Biochemist: The target is a bacterial transposase IS200-like domain-containing protein.

Its sequence is: MRYRRAKIAGGTYFFTLVTYQRQPFLTQSENIEQLRIAFRTVKAKHPFDIDAIVILPDHLHCLLTLPAEDFDYSTRWRLIKGHFSRHCQISPSQFVSPSRQKKQEKTIWQRRFWEHYIRNEEDFKRHFDYIHFNPVKHGLVDTVKDWEYSSFHRCVAEGIYSEDWGIKENISFDGLSVGE

The starting minibinder is: MKLKLSSKKLKKLKGKLTYRLKASGKIVVVRLTRIDKNTGRALILSSKGVTSWTIPRINSKKEAKKYIRIVYKEIMKFFKKYKLKFEGIIKEIE

This is the structural model for those sequences.
């Protein structure tokens, strides 16, 4: 029987989504809230589960699991991106014509996203750790615990990580393609 | 080892149910998730590794008992694989 096999379900994926021109607006408090609302709204009709997530100013990474008979992550991301784009707060950094401003308001995300099907337990763990270490990797914080917009804090509360995880470890992600 | 995991609790699961276990000084998390009515998932996660498997739709107490036995079996396999000795259950989170 297939459920007796100890393996990652076939619908678990690693995703990277990047803002248009890498504009760094995702972590503004209003936009964090709009991301939460977009995920919640789409999940209600198109079920999924998020095993890990991190939000950086210009991109996000997550591990997402779909129902076994549903492979349509594309519709989910289209709906999430659309919901966010209609409600997010983007401040222009320079004066532009009305026509260009309207076009910019409709271009929030890079059109393509990175996806990687999680093949096995080692692959899951490497991506799980990568997600949580990512803010340190990008030099945004010195310690993983200092990045607010991360599932790391839930993982610490659950005991999966120590609070000081990522400081004393020689962590390597060699050979990991993460689309950033 | 006795999780507070009954047939009724598993059959009625609509979100997440998490157990924090202690083994050889380490925390091992067992998480049961209902993604939709047809797809559930069991995950065992620790600093040492991870394993997971699918739980299909649960239609009866008898089916629920079967999948609970699989949860115990997979936890014991996880402990054996990573040479962990069970020490106790720390917490259940719903």
């Amino acid at each position: 029987m297939r459920y007796r096999r100890a393996k990652i379900a076939g619908g678990t994926y690693f995703f990277t989504l990047v803002t248009y021109q890498r504009q760094p607006f995702l972590t503004q408090s209003e936009n964090i809230e709009q991301l939460r609302i977009a995920f919640r709204t789409v999940k209600a009709k198109h079920p999924f589960d998020i095993d890990a997530i991190v939000i950086l100013p210009d991109h996000l990474h997550c591990l997402l699991t779909l129902p076994a008979e549903d492979f349509d992550y594309s519709t989910r991301w289209r709906l999430i991106k659309g919901h966010f784009s209609r409600h997010c707060q983007i401040s222009p950094s320079q004066f532009v014509s009305p026509s260009r401003q309207k076009k910019q308001e409709k271009t929030i995300w890079q059109r393509r996203f990175w996806e990687h099907y999680i093949r096995n337990e080692e692959d899951f763990k490497r991506h799980f750790d990568y997600i949580h270490f990512n803010p340190v990797k990008h030099g945004l914080v010195d310690t993983v615990k200092d990045w607010e917009y991360s599932s790391f804090h839930r993982c610490v509360a659950e005991g999966i990580y120590s609070e000081d995880w990522g400081i004393k470890e020689n962590i390597s992600f060699d050979g990991l393609s993460v689309g950033e | 080892m006795k999780l507070k995991l009954s047939s009724k609790k598993l059959k009625k699961l609509k979100g997440k149910l998490t157990y924090r276990l202690k083994a050889s000084g380490k925390i091992v998390v067992v998480r049961l998730t209902r993604i939709d009515k047809n797809t559930g998932r069991a995950l065992i996660l620790s600093s040492k590794g991870v394993t997971s498997w699918t739980i299909p739709r649960i239609n009866s107490k008898k089916e629920a008992k079967k999948y609970i036995r699989i949860v115990y079996k997979e936890i014991m396999k996880f402990f054996k694989k990573y040479k962990l000795k069970f020490e106790g259950i720390i917490k259940e989170i719903e």

Structural biologist: All structures and binding changes here are computed predictions, and none is confirmed by measurement.

Biochemist: What do the binder mutations T33N and S47Q do in the first round?

Structural biologist: Together they are predicted to strengthen binding, and both are kept. Binder Thr33 only grazes target Asp49, whereas Asn33 hydrogen-bonds to it. In a binder loop, Ser47 brushes target Lys125 and Ile160, while Gln47 makes a backbone hydrogen bond to Lys125. The new bonds may outweigh the loss of binder Lys16's salt bridge to Asp49, but neither mutation can be credited alone.

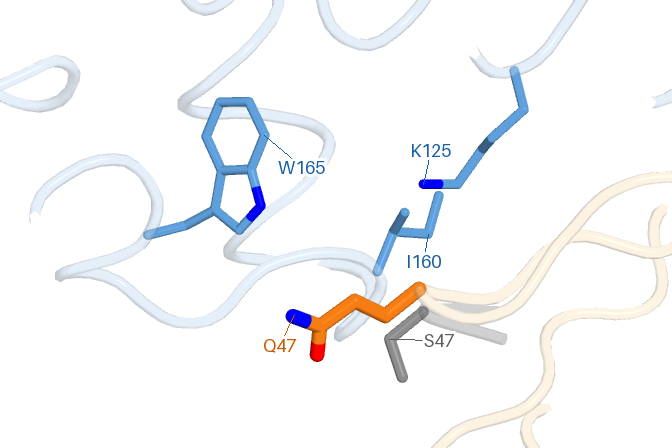
S47Q is shown near target Lys125, Ile160 and Trp165, with the old side chain gray, the new one orange and target residues blue. Only one of the repeated predictions is pictured each time, with dashes for its possible hydrogen bonds; some don't hold up in repeat predictions, and the text doesn't count them.

Biochemist: What about P56W, in the fourth strand?

Structural biologist: The predicted effect is negative, so proline stays. Neither residue touches the target consistently, but the binder shifts, losing Leu45's contact with target Phe128 and Gln47's bond to target Lys125. The bulky ring may act indirectly.

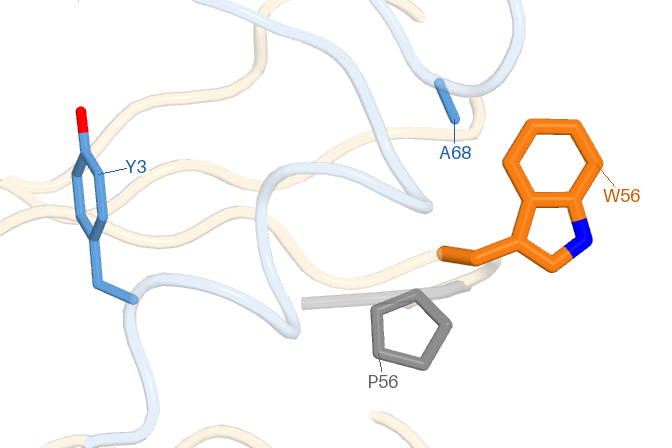
P56W is shown with target Tyr3 and Ala68.

Biochemist: And D36S with V50G?

Structural biologist: The pair is predicted to be highly damaging and is dropped. Binder Asp36 rests against target Pro47 and Pro67, and binder Val50 against target Glu121, Phe124 and Lys125. The variant cannot be placed reliably. Smaller side chains plausibly sacrifice that packing, though their separate effects are unknown.

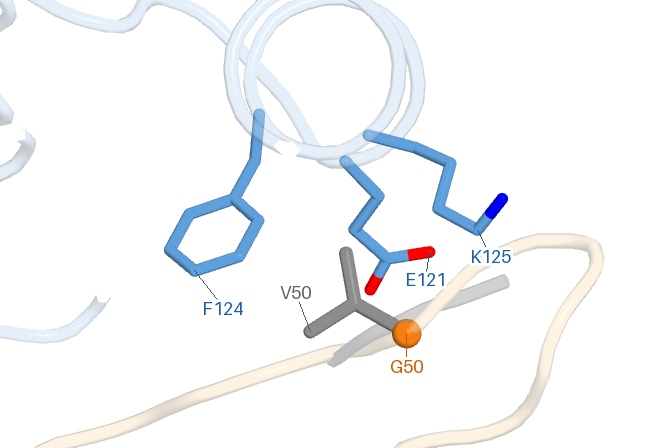
V50G is overlaid on the earlier pose, beside target Glu121, Phe124 and Lys125.

Biochemist: How do R20Q and G88K fare?

Structural biologist: They are predicted to be advantageous and join the best design so far. In the binder's first strand, Gln20 keeps arginine's hydrogen bond to the backbone of target Glu158. Position 88, in the fifth strand, makes no lasting contact before or after. The binder repositions, but the contacts don't explain the gain.

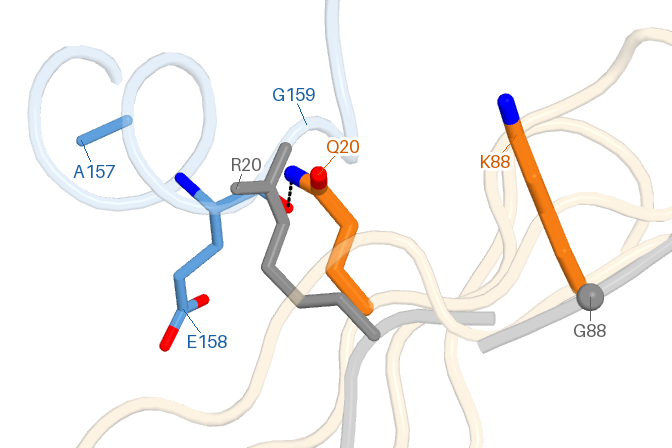
R20Q and G88K are shown with target Ala157, Glu158 and Gly159.

Biochemist: What happens with I55Q?

Structural biologist: Its predicted effect is positive, and it carries forward. Neither side chain at this fourth-strand position steadily engages the target. Neighbouring binder Thr54 now settles against target Gly10, so the benefit may be indirect.

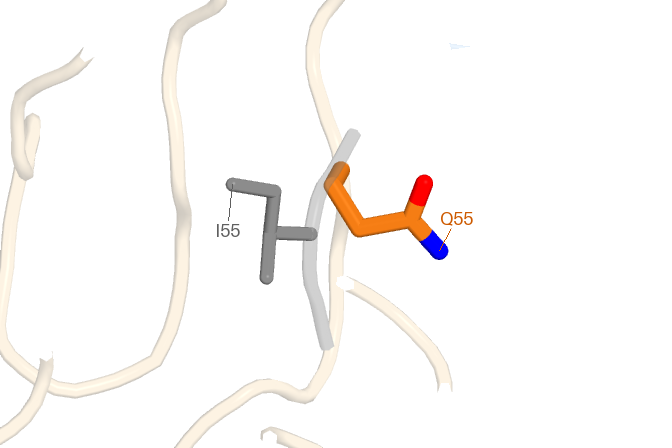
I55Q is shown with no target residue close enough to draw.

Biochemist: And K16R together with T54K?

Structural biologist: They are predicted to weaken binding greatly, so neither stays. In its binder loop, Arg16 retains lysine's bonds to target Asp49 and the Ile50 backbone, but lies near the target's positive Arg154. Binder Lys54 loses threonine's contact with target Gly10. The binder's Leu45 and Lys81 also part from target Phe128 and Glu121, respectively. These losses may outweigh a new hydrogen bond from binder Lys91 to target Ala157's backbone.

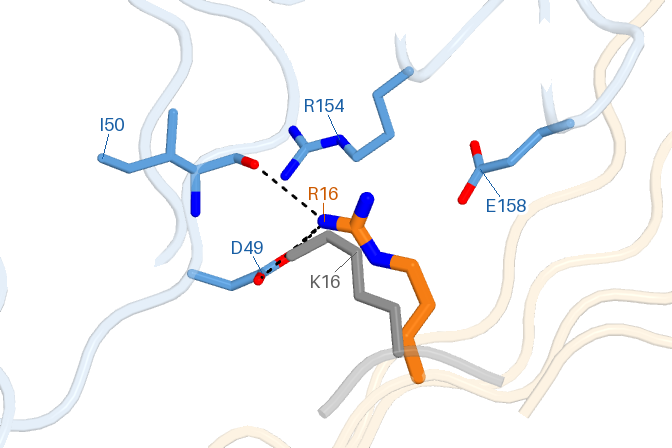
K16R is shown among target Asp49, Ile50, Arg154 and Glu158.

Biochemist: What does R41N do in the third strand?

Structural biologist: It is predicted to be very damaging and is discarded. Binder Arg41 forms a salt bridge with target Asp51 and hydrogen-bonds to target Thr12 and Thr65. Asparagine bonds to target Asp49 and Asp51 and still touches Thr65, but probably lacks the charge and reach to replace that network.

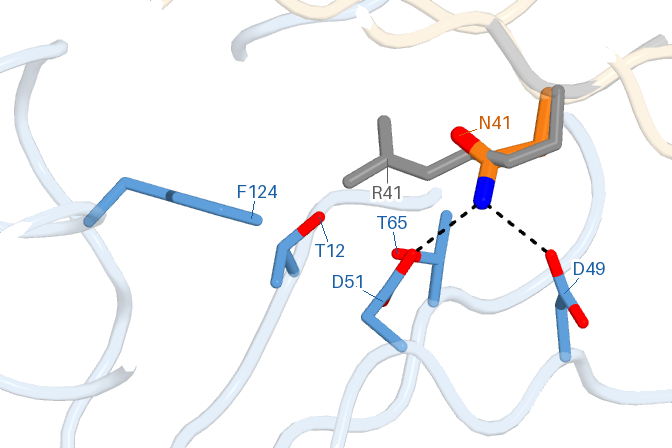
R41N is shown with target Thr12, Asp49, Asp51, Thr65 and Phe124.

Biochemist: And R31H, in the second strand?

Structural biologist: It is predicted to be tolerated, with no clear gain, so arginine remains. Binder Arg31 forms a salt bridge with target Glu158 and bonds to target Asp51's backbone, but sits near target Arg154. Histidine lies against Glu158 and hydrogen-bonds to it. Less repulsion may offset the lost attraction.

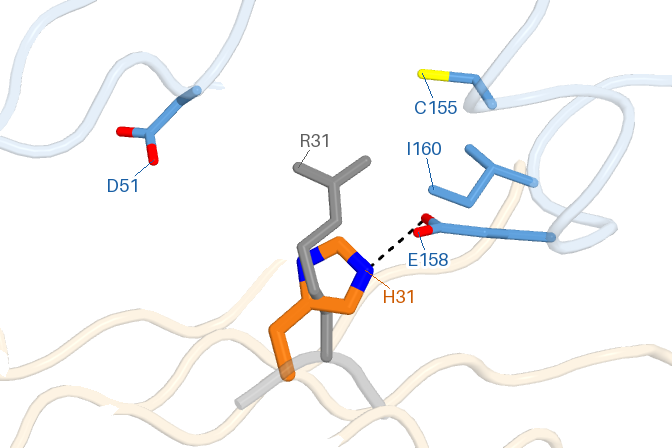
R31H is shown with target Asp51, Cys155, Glu158 and Ile160.

Biochemist: How about V29K, on the same strand?

Structural biologist: The predicted effect is strongly negative, and valine stays. Binder Val29 nestles against target Glu158, Gly159 and Ile160. Lysine adds a salt bridge to Glu158 but loses Gly159, while binder Thr18 loses its packing against Glu158. A compact fit seems to matter more here than charge pairing.

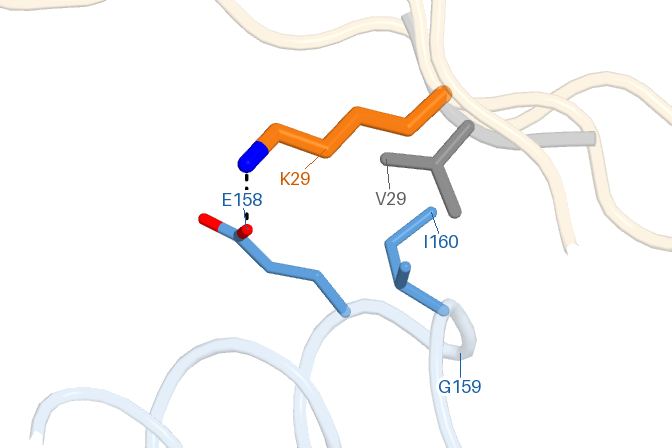
V29K is shown beside target Glu158, Gly159 and Ile160.

Biochemist: What comes of R41H?

Structural biologist: It is predicted to weaken binding and is not kept. Histidine hydrogen-bonds to target Asp49 and touches target Thr65, but arginine's salt bridge and both its threonine hydrogen bonds disappear. Again, a shorter, largely neutral side chain appears insufficient.

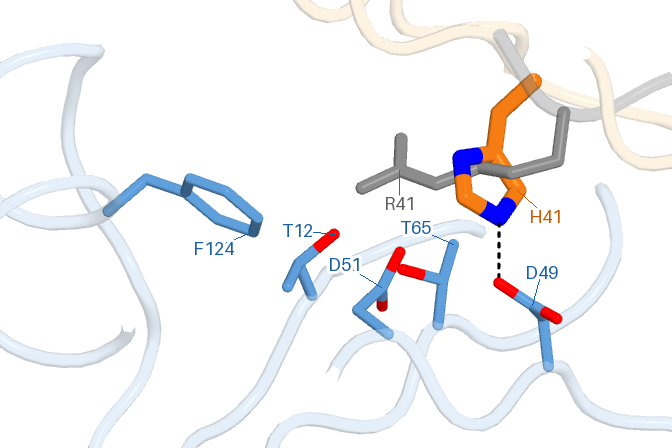
R41H is shown with target Thr12, Asp49, Asp51, Thr65 and Phe124.

Biochemist: And L43G, further along the third strand?

Structural biologist: That is predicted to be severely damaging, so leucine is retained. Binder Leu43 leans on target Asp51 and Phe124; with glycine, no dependable binding arrangement emerges. Removing the side chain could leave a gap and loosen the strand.

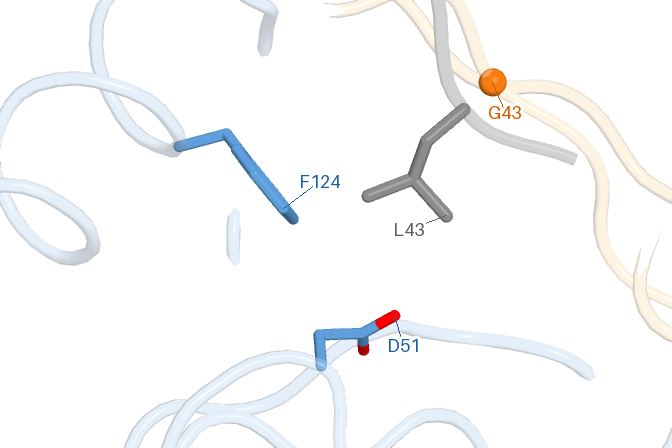
L43G is shown beside target Asp51 and Phe124.

Biochemist: What about the round with I35E and S46N?

Structural biologist: Binding is predicted to weaken sharply, and both are dropped. Binder Ile35 covers target Pro47, Phe48, Asp49, Thr65, Leu66 and Pro67. In a shifted complex, glutamate pairs with target Lys43 but approaches the negative Asp49. Binder position 46 merely trades a glancing contact with target Lys125 for one with Ile160. Lost hydrophobic packing is a plausible cause, though the mutations aren't separated.

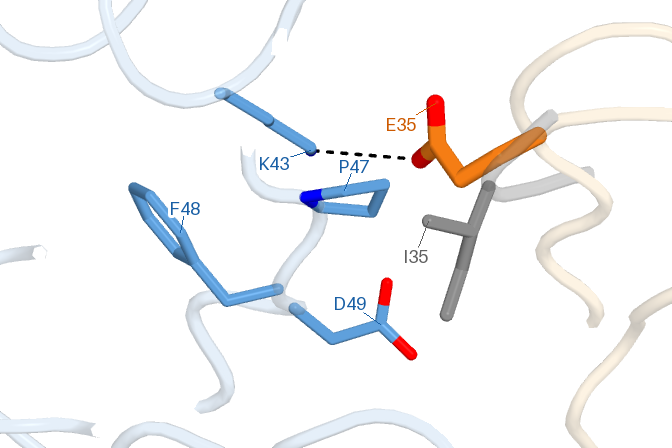
I35E is shown with the old binder overlaid on the new pose, near target Lys43, Pro47, Phe48 and Asp49.

Biochemist: How does L43M compare with the best design so far?

Structural biologist: The predicted effect is about neutral, so leucine stays. Methionine preserves the contacts with target Asp51 and Phe124, suggesting that either hydrophobic side chain can fill this space.

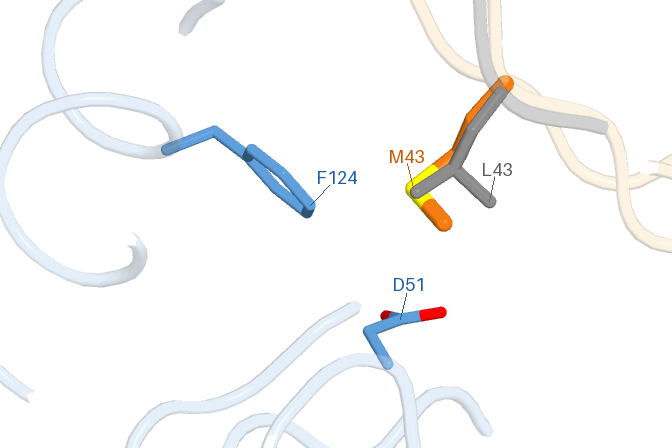
L43M is shown beside target Asp51 and Phe124.

Biochemist: And R41Y with V50S?

Structural biologist: Their predicted effect is strongly negative, and neither carries forward. The variant's placement is uncertain, so its contacts are unknown. Tyrosine presumably cannot reproduce binder Arg41's charged network, and serine offers less nonpolar surface to target Phe124. Either could contribute.

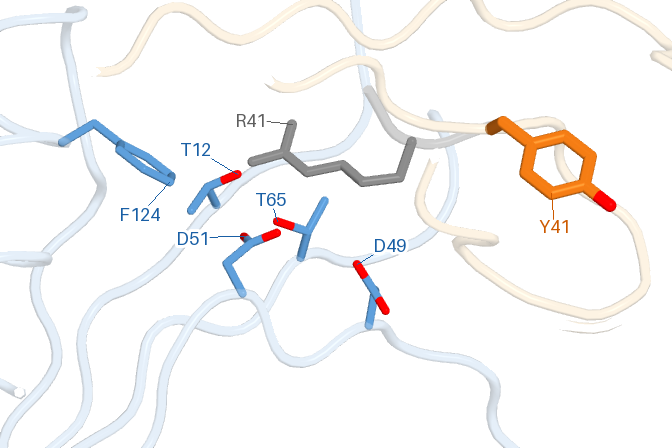
R41Y is overlaid on the earlier pose, near target Thr12, Asp49, Asp51, Thr65 and Phe124.

Biochemist: What do I35R and R41K do?

Structural biologist: They are predicted to be highly damaging and are set aside. This variant has no trustworthy placement either. Binder position 35 would bring charge to a largely nonpolar patch, while Lys41 keeps its charge but has fewer hydrogen-bond donors than arginine. The pair can't tell us whether lysine alone would serve.

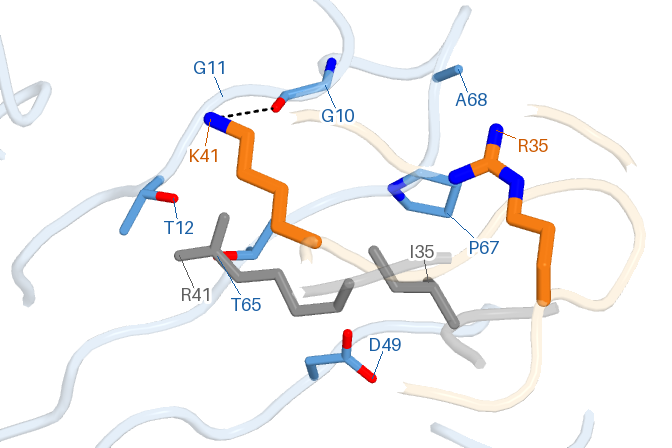
R41K and I35R are shown with target residues including Thr12, Asp49, Thr65 and Pro67.

Biochemist: And L45I, in the third strand?

Structural biologist: It is predicted to be advantageous and is kept. Binder Ile45 retains leucine's contacts with target Phe128 and Ile160 and adds target Lys125. Binder Lys16 also gains a backbone hydrogen bond to target Arg154. Branching nearer the backbone may suit both the strand and this surface.

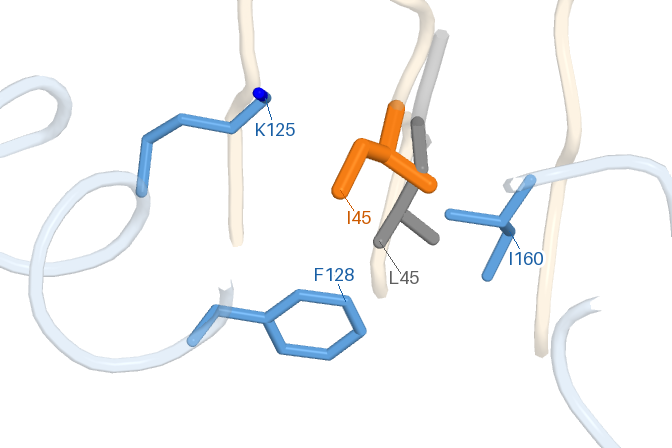
L45I is shown with target Lys125, Phe128 and Ile160.

Biochemist: Which design is best overall?

Structural biologist: The one carrying R20Q, T33N, L45I, S47Q, I55Q and G88K, which is predicted to bind far better than the start, with a confidently modelled interface.

Its sequence is: MKLKLSSKKLKKLKGKLTYQLKASGKIVVVRLNRIDKNTGRALIISQKGVTSWTQPRINSKKEAKKYIRIVYKEIMKFFKKYKLKFEKIIKEIE

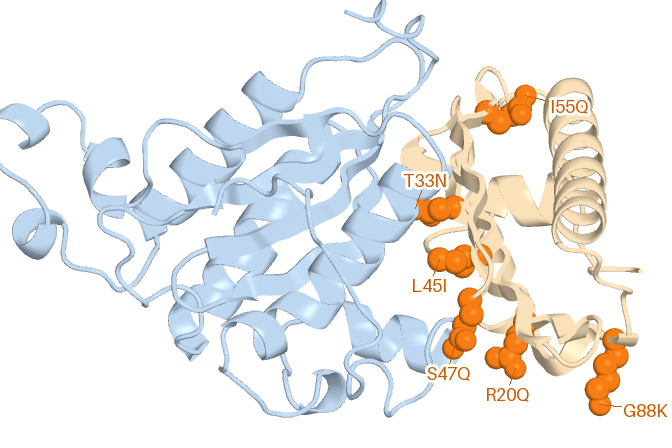
The whole final complex shows the target in pale blue and the binder in pale orange, with side chains that differ from the start as orange spheres.

Biochemist: So what does this target want from a binder?

Structural biologist: The predictions favor a sheet combining hydrophobic packing with well-placed polar groups. Binder Arg41 supplies reach and charge toward target Asp51, Thr12 and Thr65. Nonpolar side chains are favored at binder Ile35, against target Pro47 and Pro67; Val29, against target Gly159 and Ile160; and Ile45, against target Phe128. Binder Val50 and leucine or methionine at 43 cover target Phe124. Around them, binder Asn33 hydrogen-bonds to target Asp49, and arginine or histidine at 31 engages target Glu158.

The predictions disfavor shorter, neutral residues at binder position 41, lysine at 29, glycine at 43 and tryptophan at 56. Charge at 35, smaller residues at 50, and K16R with T54K also look unfavorable, though that evidence comes only from paired mutations.